Mutational analysis of a minibinder against an actinomycete group 1 truncated hemoglobin

Target hemoglobin: MASDYERIGGGPAVSAVVDEFYQRLTADDQVSHYFQDVSLPTLKRHQVLMITTILGGPNQYDGRPLDEAHRPLGITEPDYQRVGSHLMSTLQDAGVPDDIQGRVGEALGQVRGSIVTSPS

Starting 69-residue minibinder: PEELERRRREREREFREMQRSLIRMAQRMLRRMPGPGSPEAIIVVIAVVMVANTFIMIYYTRQLKKDEQ

Predicted starting complex, target first:
């Protein structure tokens, strides 16, 4: 009966993790430059909304694949790894067990090619 | 002003398409994991989404700024 979203603590739990993640990113001189023109309140709101949609939303496949999308996001490999490291620290401080953190690391490695463009 | 508004609508469409693509990828990942309703699967998917959507938002913001120049 409870949604997946509610099973992990709902809005307060998600918001706390999102807040800590971006606090770490904006405090890190290596990656903070990505956020200079970004409204953090807007970014956090979009993250919470997207997570809510994924975990509590209806059937999400509309039948049309987006296999023609070439979206180089302009993110370097070192910056991707740095952002991932901050996420892992955020999860650790939230009490996420080590084996789950390992699975997160594996998943981030698997999607890397969709996110990271070649170094320029 | 009409050209700037057209570019903004174009960027918003691009942004929504990237978000829908991320949602589909995340839901596919969740379905493929052992115990798709488990706390482990949920946490893994959330983590990936946080990273990917962060960069989508950064890209969108940078494109809007370029369009205004």
């Amino acid at each position: 009966m409870a949604s997946d979203y509610e099973r992990i603590g709902g809005g307060p739990a998600v918001s706390a993790v999102v807040d800590e993640f971006y606090q770490r990113l904006t405090a890190d001189d290596q990656v903070s430059h990505y956020f200079q023109d970004v409204s953090l309140p807007t970014l956090k709101r979009h993250q919470v909304l997207m997570i809510t949609t994924i975990l509590g939303g209806p059937n999400q496949y509309d039948g049309r694949p987006l296999d023609e999308a070439h979206r180089p996001l302009g993110i370097t490999e070192p910056d991707y790894q740095r952002v991932g490291s901050h996420l892992m620290s955020t999860l650790q401080d939230a009490g996420v067990p080590d084996d789950i953190q390992g699975r997160v690391g594996e998943a981030l490695g698997q999607v890397r090619g969709s996110i990271v463009t070649s170094p320029s | 002003p009409e050209e700037l508004e057209r570019r903004r609508r174009e960027r918003e469409r691009e942004f929504r398409e990237m978000q829908r693509s991320l949602i589909r990828m995340a839901q596919r990942m969740l379905r493929r994991m052992p115990g798709p309703g488990s706390p482990e699967a949920i946490i893994v998917v959330i983590a990936v989404v946080m990273v990917a959507n962060t960069f989508i938002m950064i890209y969108y913001t940078r494109q809007l700024k370029k369009d205004e120049q």

The site was largely helical and hydrophobic. Binder helix 2 lay along it, placing M50 against target V17, V18, F21, Q47 and L87, and V51 and F55 against target Y80 and V83. Binder T54 hydrogen-bonded to target Y22 and Q47. Binder helix 1 covered target H46, M50 and I54, and salt bridges reached target D37, D62 and R71. All structures and effects on binding were computed, not measured. Each variant was made from, and compared with, the best design so far, called the working design.

(1) R20M left the score about the same and was not kept. In binder helix 1, R20 had no stable target contact, whereas methionine rested against target Y61 and D62. The added packing brought no predicted benefit.

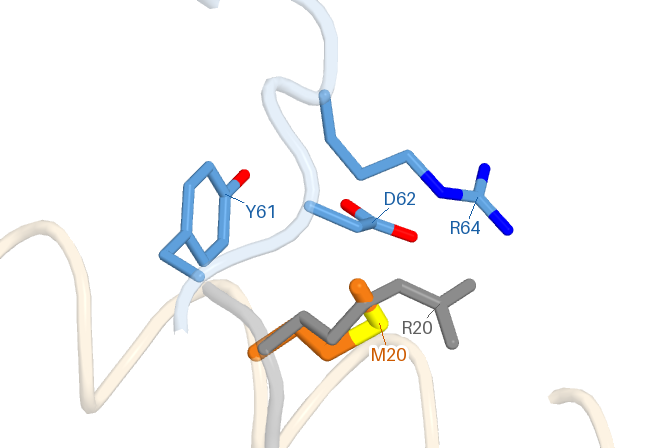
R20M near target Y61, D62 and R64, with the old side chain in gray, the new one in orange and target residues in blue. These views use one predicted model apiece and draw its polar contacts as dashes; a bond that most other predictions lack is treated as absent in the text.

(2) V44I was equivalent by the score, and the working design stood. Both side chains met target R103 and V104 from helix 2, suggesting that the extra carbon fitted but reached nothing new.

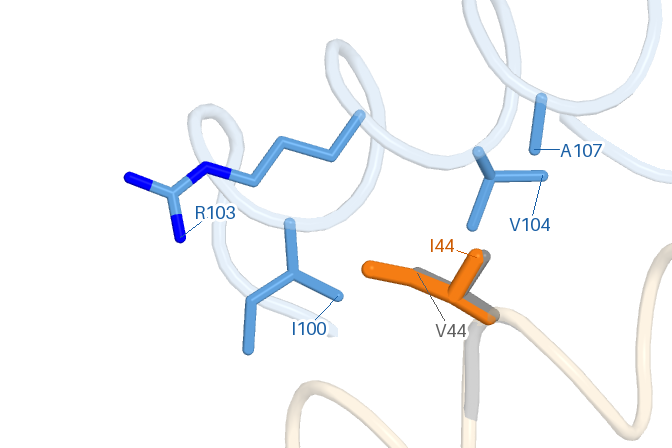
V44I with target I100, R103, V104 and A107.

(3) M18W+N53V+K65A was far inferior by the score and was discarded. Binder M18 had grazed target R71 and L73, N53 had contacted target Q47 and M50, and K65 had formed a salt bridge with target D37. The variant could not be placed reliably on the target, so the effects of added bulk, a lost amide and a lost charge remained unresolved.

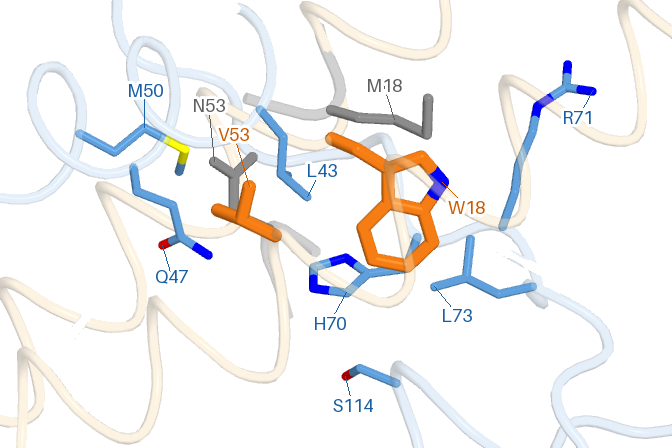
N53V and M18W with target Q47, M50, R71 and L73.

(4) L30R+N53Q was expected to be a stronger binder and became the working design. In helix 1, L30 had only brushed target D4 and L55, while arginine formed a salt bridge with that aspartate. In helix 2, Q53 kept the contact with target Q47 but not with target M50. Binder R20 also gained packing against target L66. The new charge pair was a plausible contributor, but neither mutation was tested alone.

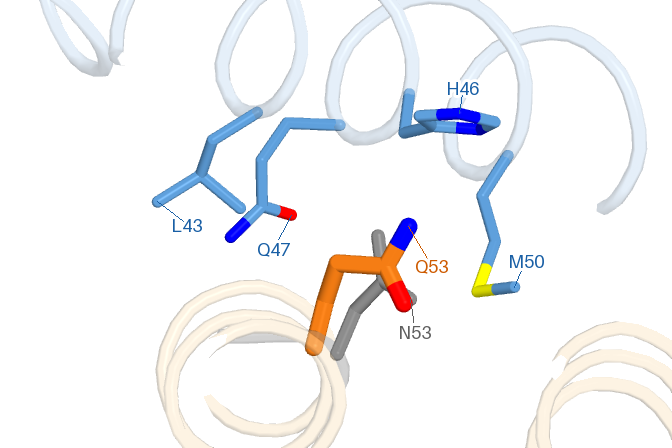
N53Q with target L43, H46, Q47 and M50.

(5) A47M+V48T+I58L scored as far inferior and was rejected. Within helix 2, M47 added target V17 and L91 to alanine's partners, and L58 added target V38. T48 placed a hydroxyl beside the nonpolar target A107 and V111, and binder M50 lost target V17. Crowding by methionine or burial of the hydroxyl may have outweighed the new contacts.

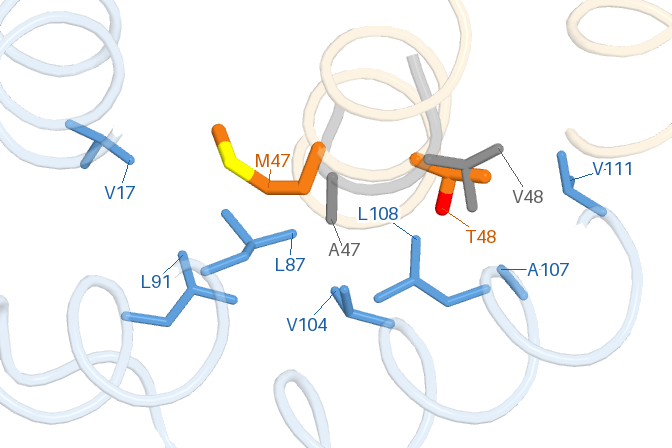
A47M and V48T with target V17, L87, L91, V104, A107 and V111.

(6) R20M+I42M+T61V made no appreciable difference to predicted binding and was set aside. Binder M42 retained target D4, I8 and L55, and V61 retained target D37 and V38, but position 20 lost target R64 and L66. Elsewhere, binder Q19 gained a hydrogen bond to target H46, while E14 and I23 of the binder lost some packing.

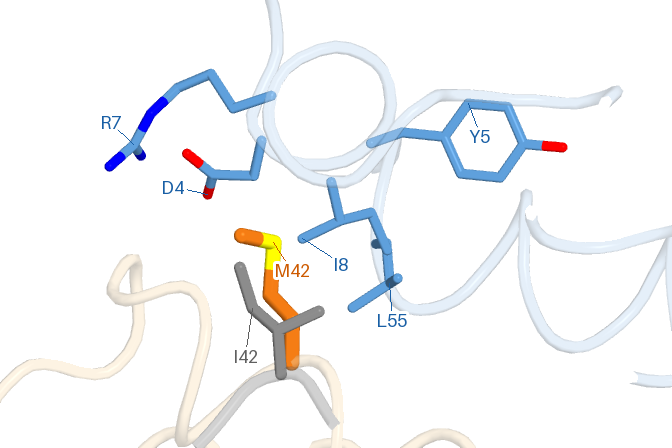
I42M with target D4, I8 and L55.

(7) E14N+I46T+Y59R was expected to be a weaker binder and was dropped. Binder N14 touched target H70 but gave up the salt bridge to target R71, and the smaller, polar T46 kept target I51 while losing L55. Binder R59 left target L73 for H70 and R71, and hydrogen-bonded to the backbone of target I115 and V116. The binder also shifted as a whole, further obscuring each mutation's part.

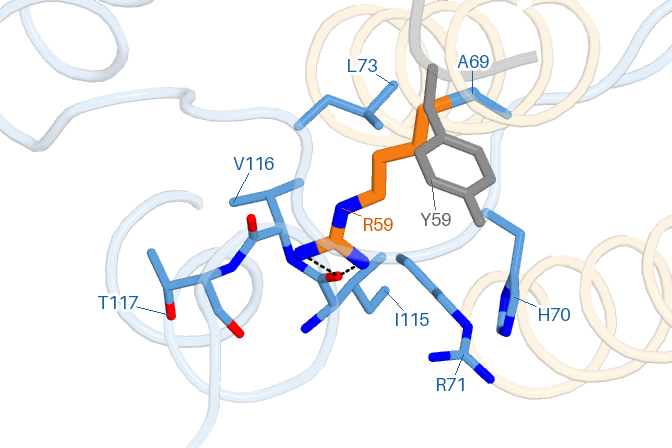
Y59R with target H70, R71, L73, I115 and V116.

(8) R24N+E40F+I43L was markedly inferior by the score and was not retained. Binder N24 stayed against target L66, its hydrogen bond moving from the backbone of target D67 to that of L66. E40F removed a like charge near target D99 and kept contact with target I100. Binder L43 lost target L91, and binder I23 lost target I54. Poorer hydrophobic packing may have contributed, though these modest changes did not fully explain so large a loss.

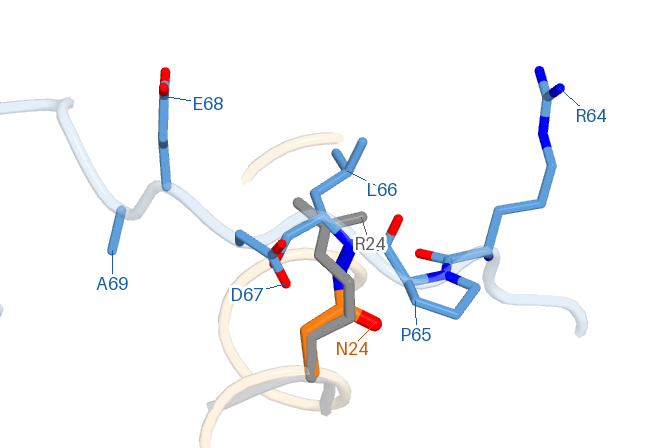
R24N with target P65, L66 and D67.

(9) Q19I+M50Y+T61R gave a much weaker predicted binder and was rejected. No reliable complex was obtained. Binder Q19 had hydrogen-bonded to target Y61, T61 had lain against target loop residues D37 and V38, and M50 had occupied the pocket around target V17, F21 and L87. A rigid, hydroxyl-bearing ring may fit there less well than flexible methionine, but M50Y was not isolated.

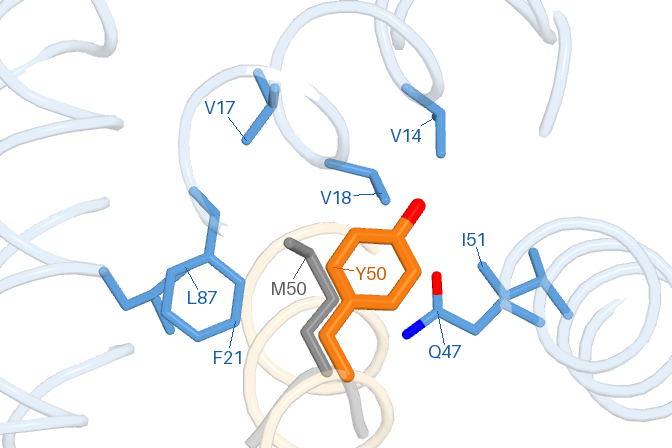
M50Y with target V17, V18, F21, Q47 and L87.

(10) F15R+V48F+F55L was far inferior by the score, leaving the working design unchanged. Its binding geometry was uncertain. Previously, binder F15 had contacted target H46, V48 had met target A107 and V111, and F55 had lain against target I75, Y80 and V83. Removing the aromatic rings or adding bulk at position 48 could each have disturbed the fit.

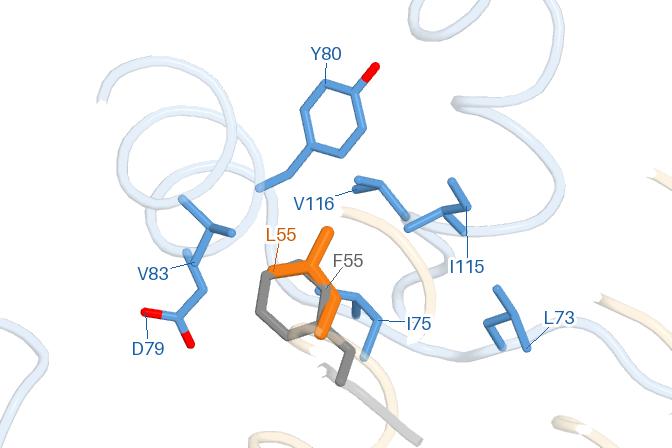
F55L with target I75, Y80 and V83.

(11) Q27R scored level with the working design and was not adopted. In helix 1, glutamine had only skimmed target I54, whereas the longer arginine donated a hydrogen bond to the backbone of target T53. Binder R20 meanwhile lost target L66.

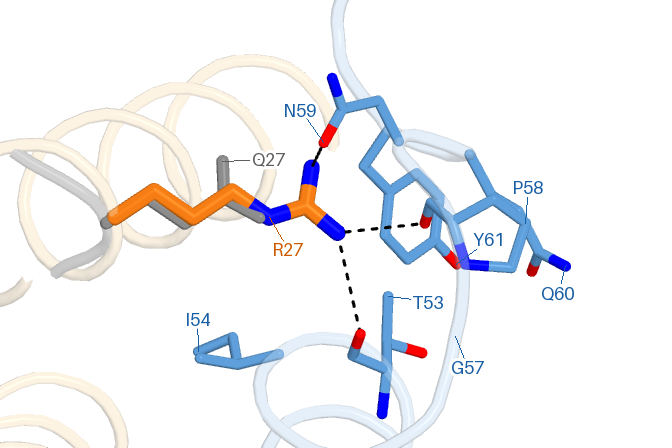
Q27R with target T53, I54 and Y61.

(12) S21P+M50Y+I58V was expected to bind much more weakly and was discarded. The model gave no dependable placement. Binder S21 had made only slight contact with target L66 and A69, but proline could have distorted helix 1. Valine shortened a side chain that had met target Y34 and F35. A second large loss involving M50Y was consistent with a poor fit for tyrosine near target F21, without proving it.

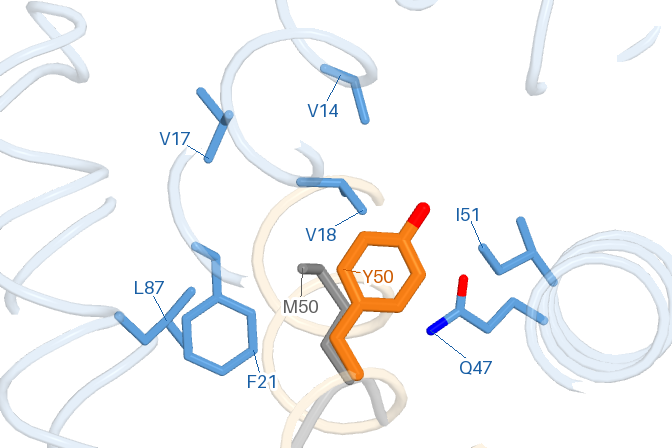
M50Y with target V17, F21, Q47, I51 and L87.

(13) Y59F was neutral by the score and was not carried forward. Either ring lay against target loop residue L73, suggesting that the hydroxyl was dispensable. Binder R24 lost its packing with target L66 at no evident cost.

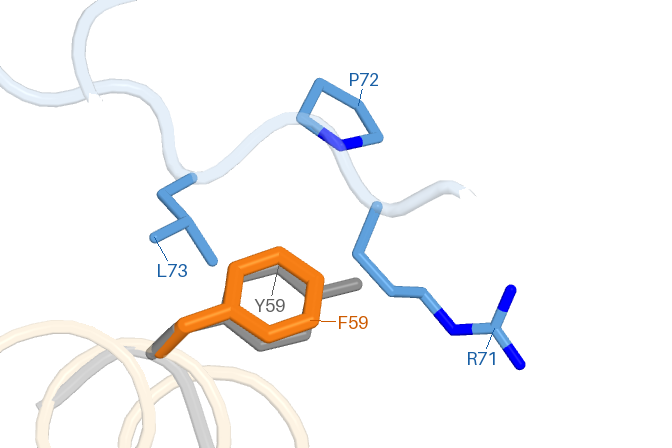
Y59F with target R71, P72 and L73.

(14) R20A+F55Y proved far inferior by the score and was rejected. Binder A20 kept target L66 but lost R64, and binder R24 lost target L66. Binder Y55 preserved contact with target I75, Y80 and V83 and added a hydrogen bond to the Y80 backbone. Because position 20 had tolerated methionine, a hydroxyl in this nonpolar pocket seemed the likelier cause, although R20A was not excluded.

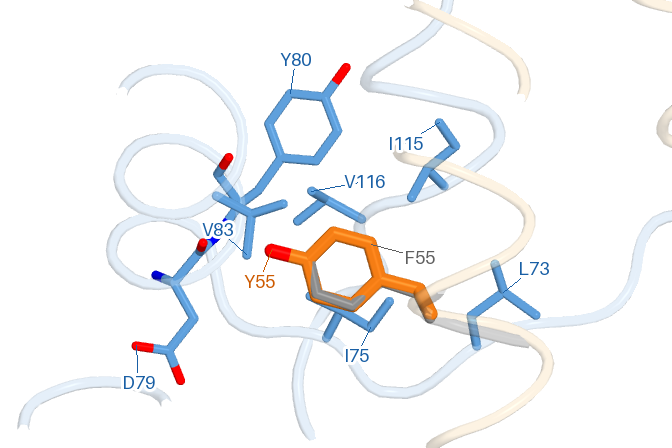
F55Y with target I75, Y80, V83 and I115.

(15) M57Y was superior by the score and joined the working design. In helix 2, tyrosine kept methionine's contacts with target T42, L43 and H46 and extended to target V38. Binder E40 gained target R103, Q53 gained target M50, and T61 lost packing with target D37. As the sole mutation, M57Y accounted for the gain, probably because its broad ring covered both the target helix and the adjoining loop.

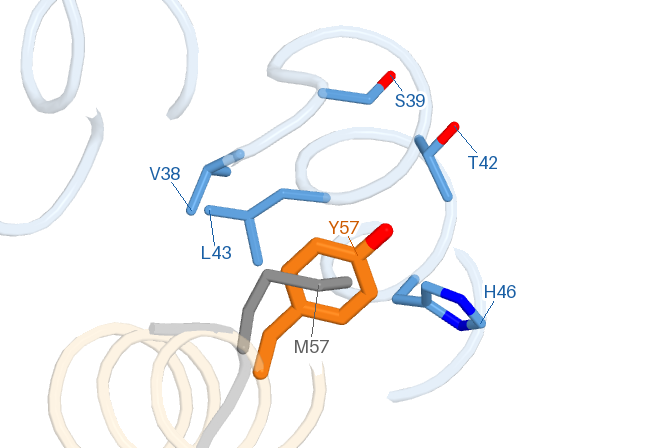
M57Y with target V38, T42, L43 and H46.

(16) M29L+G37K left expected binding essentially unchanged and was not kept. Binder L29 settled against target A107, which methionine had only grazed. In the binder loop, K37 lost glycine's backbone hydrogen bond to target R7 and scarcely reached target D4. Packing of binder R30 with target D4, and of binder Q53 with target M50, also lapsed. Gains and losses may have cancelled.

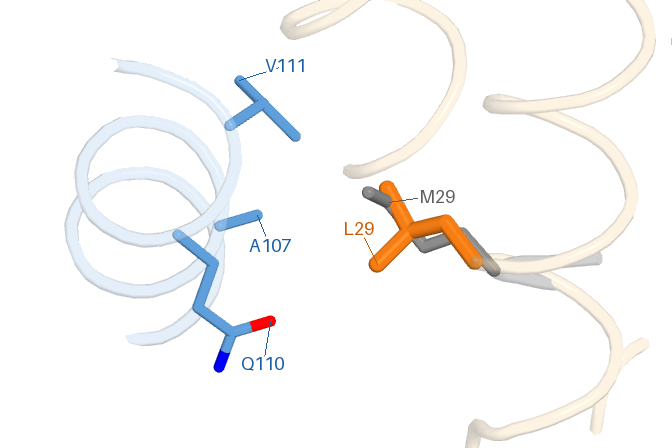
M29L with target A107, Q110 and V111.

(17) Q27R+P39L+T61V was expected to be a stronger binder and replaced the working design. Binder R27 again hydrogen-bonded to the backbone of target T53. L39, early in binder helix 2, lightly touched target R7 and I8 where proline had no stable contact, and V61 sat more closely than threonine against target D37 and V38. Binder M50 gained target I51, while binder R30, I42 and Q53 lost some packing and R30 neared the like-charged target R7. Q27R had been neutral alone and T61V had appeared in a neutral variant, both on an earlier design, so the gain could not be assigned to one mutation.

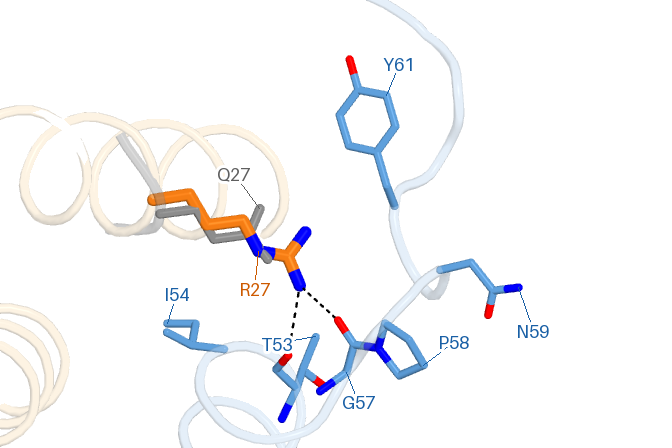
Q27R with target T53, I54, N59 and Y61.

Variant 17 was the best design overall and was far superior to the start by the score. It carried Q27R+L30R+P39L+N53Q+M57Y+T61V.

Final sequence: PEELERRRREREREFREMQRSLIRMARRMRRRMPGPGSLEAIIVVIAVVMVAQTFIYIYYVRQLKKDEQ

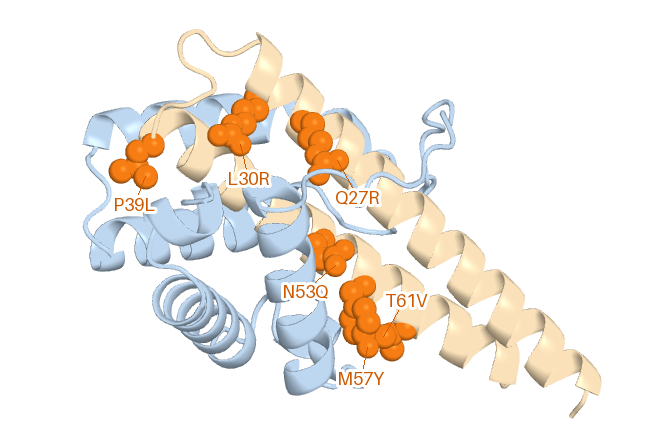
The final complex, with the target in pale blue, the binder in pale orange and side chains that differ from the start as orange spheres.

The predictions favored a closely fitted, mostly nonpolar helix 2. Its core was aliphatic at binder positions 42 to 44, 46, 49 and 51, with small A47 and V48, flexible M50 near target F21, and F55 against target Y80. Binder T54 supplied a hydrogen bond to target Y22, and the amide Q53 met target Q47. Tyrosine at position 57, spanning target V38 to H46, was the only individually demonstrated predicted gain. Helix 1 added hydrophobic cover for target M50 and I54 through binder L22, I23 and A26.

At the rim, the favored design paired binder R30 with target D4, E14 and E17 with target R71, and K65 with target D37. Binder positions 20, 42, 44 and 59 tolerated some substitutions without benefit. The predictions argued against extra bulk at 47 or 48, hydroxyl groups at 46, 48 or 55, tyrosine at 50 and proline within helix 1, although each was tested only alongside other mutations. Extra contacts or hydrogen bonds were not sufficient by themselves, and every predicted improvement left the hydrophobic core residues intact.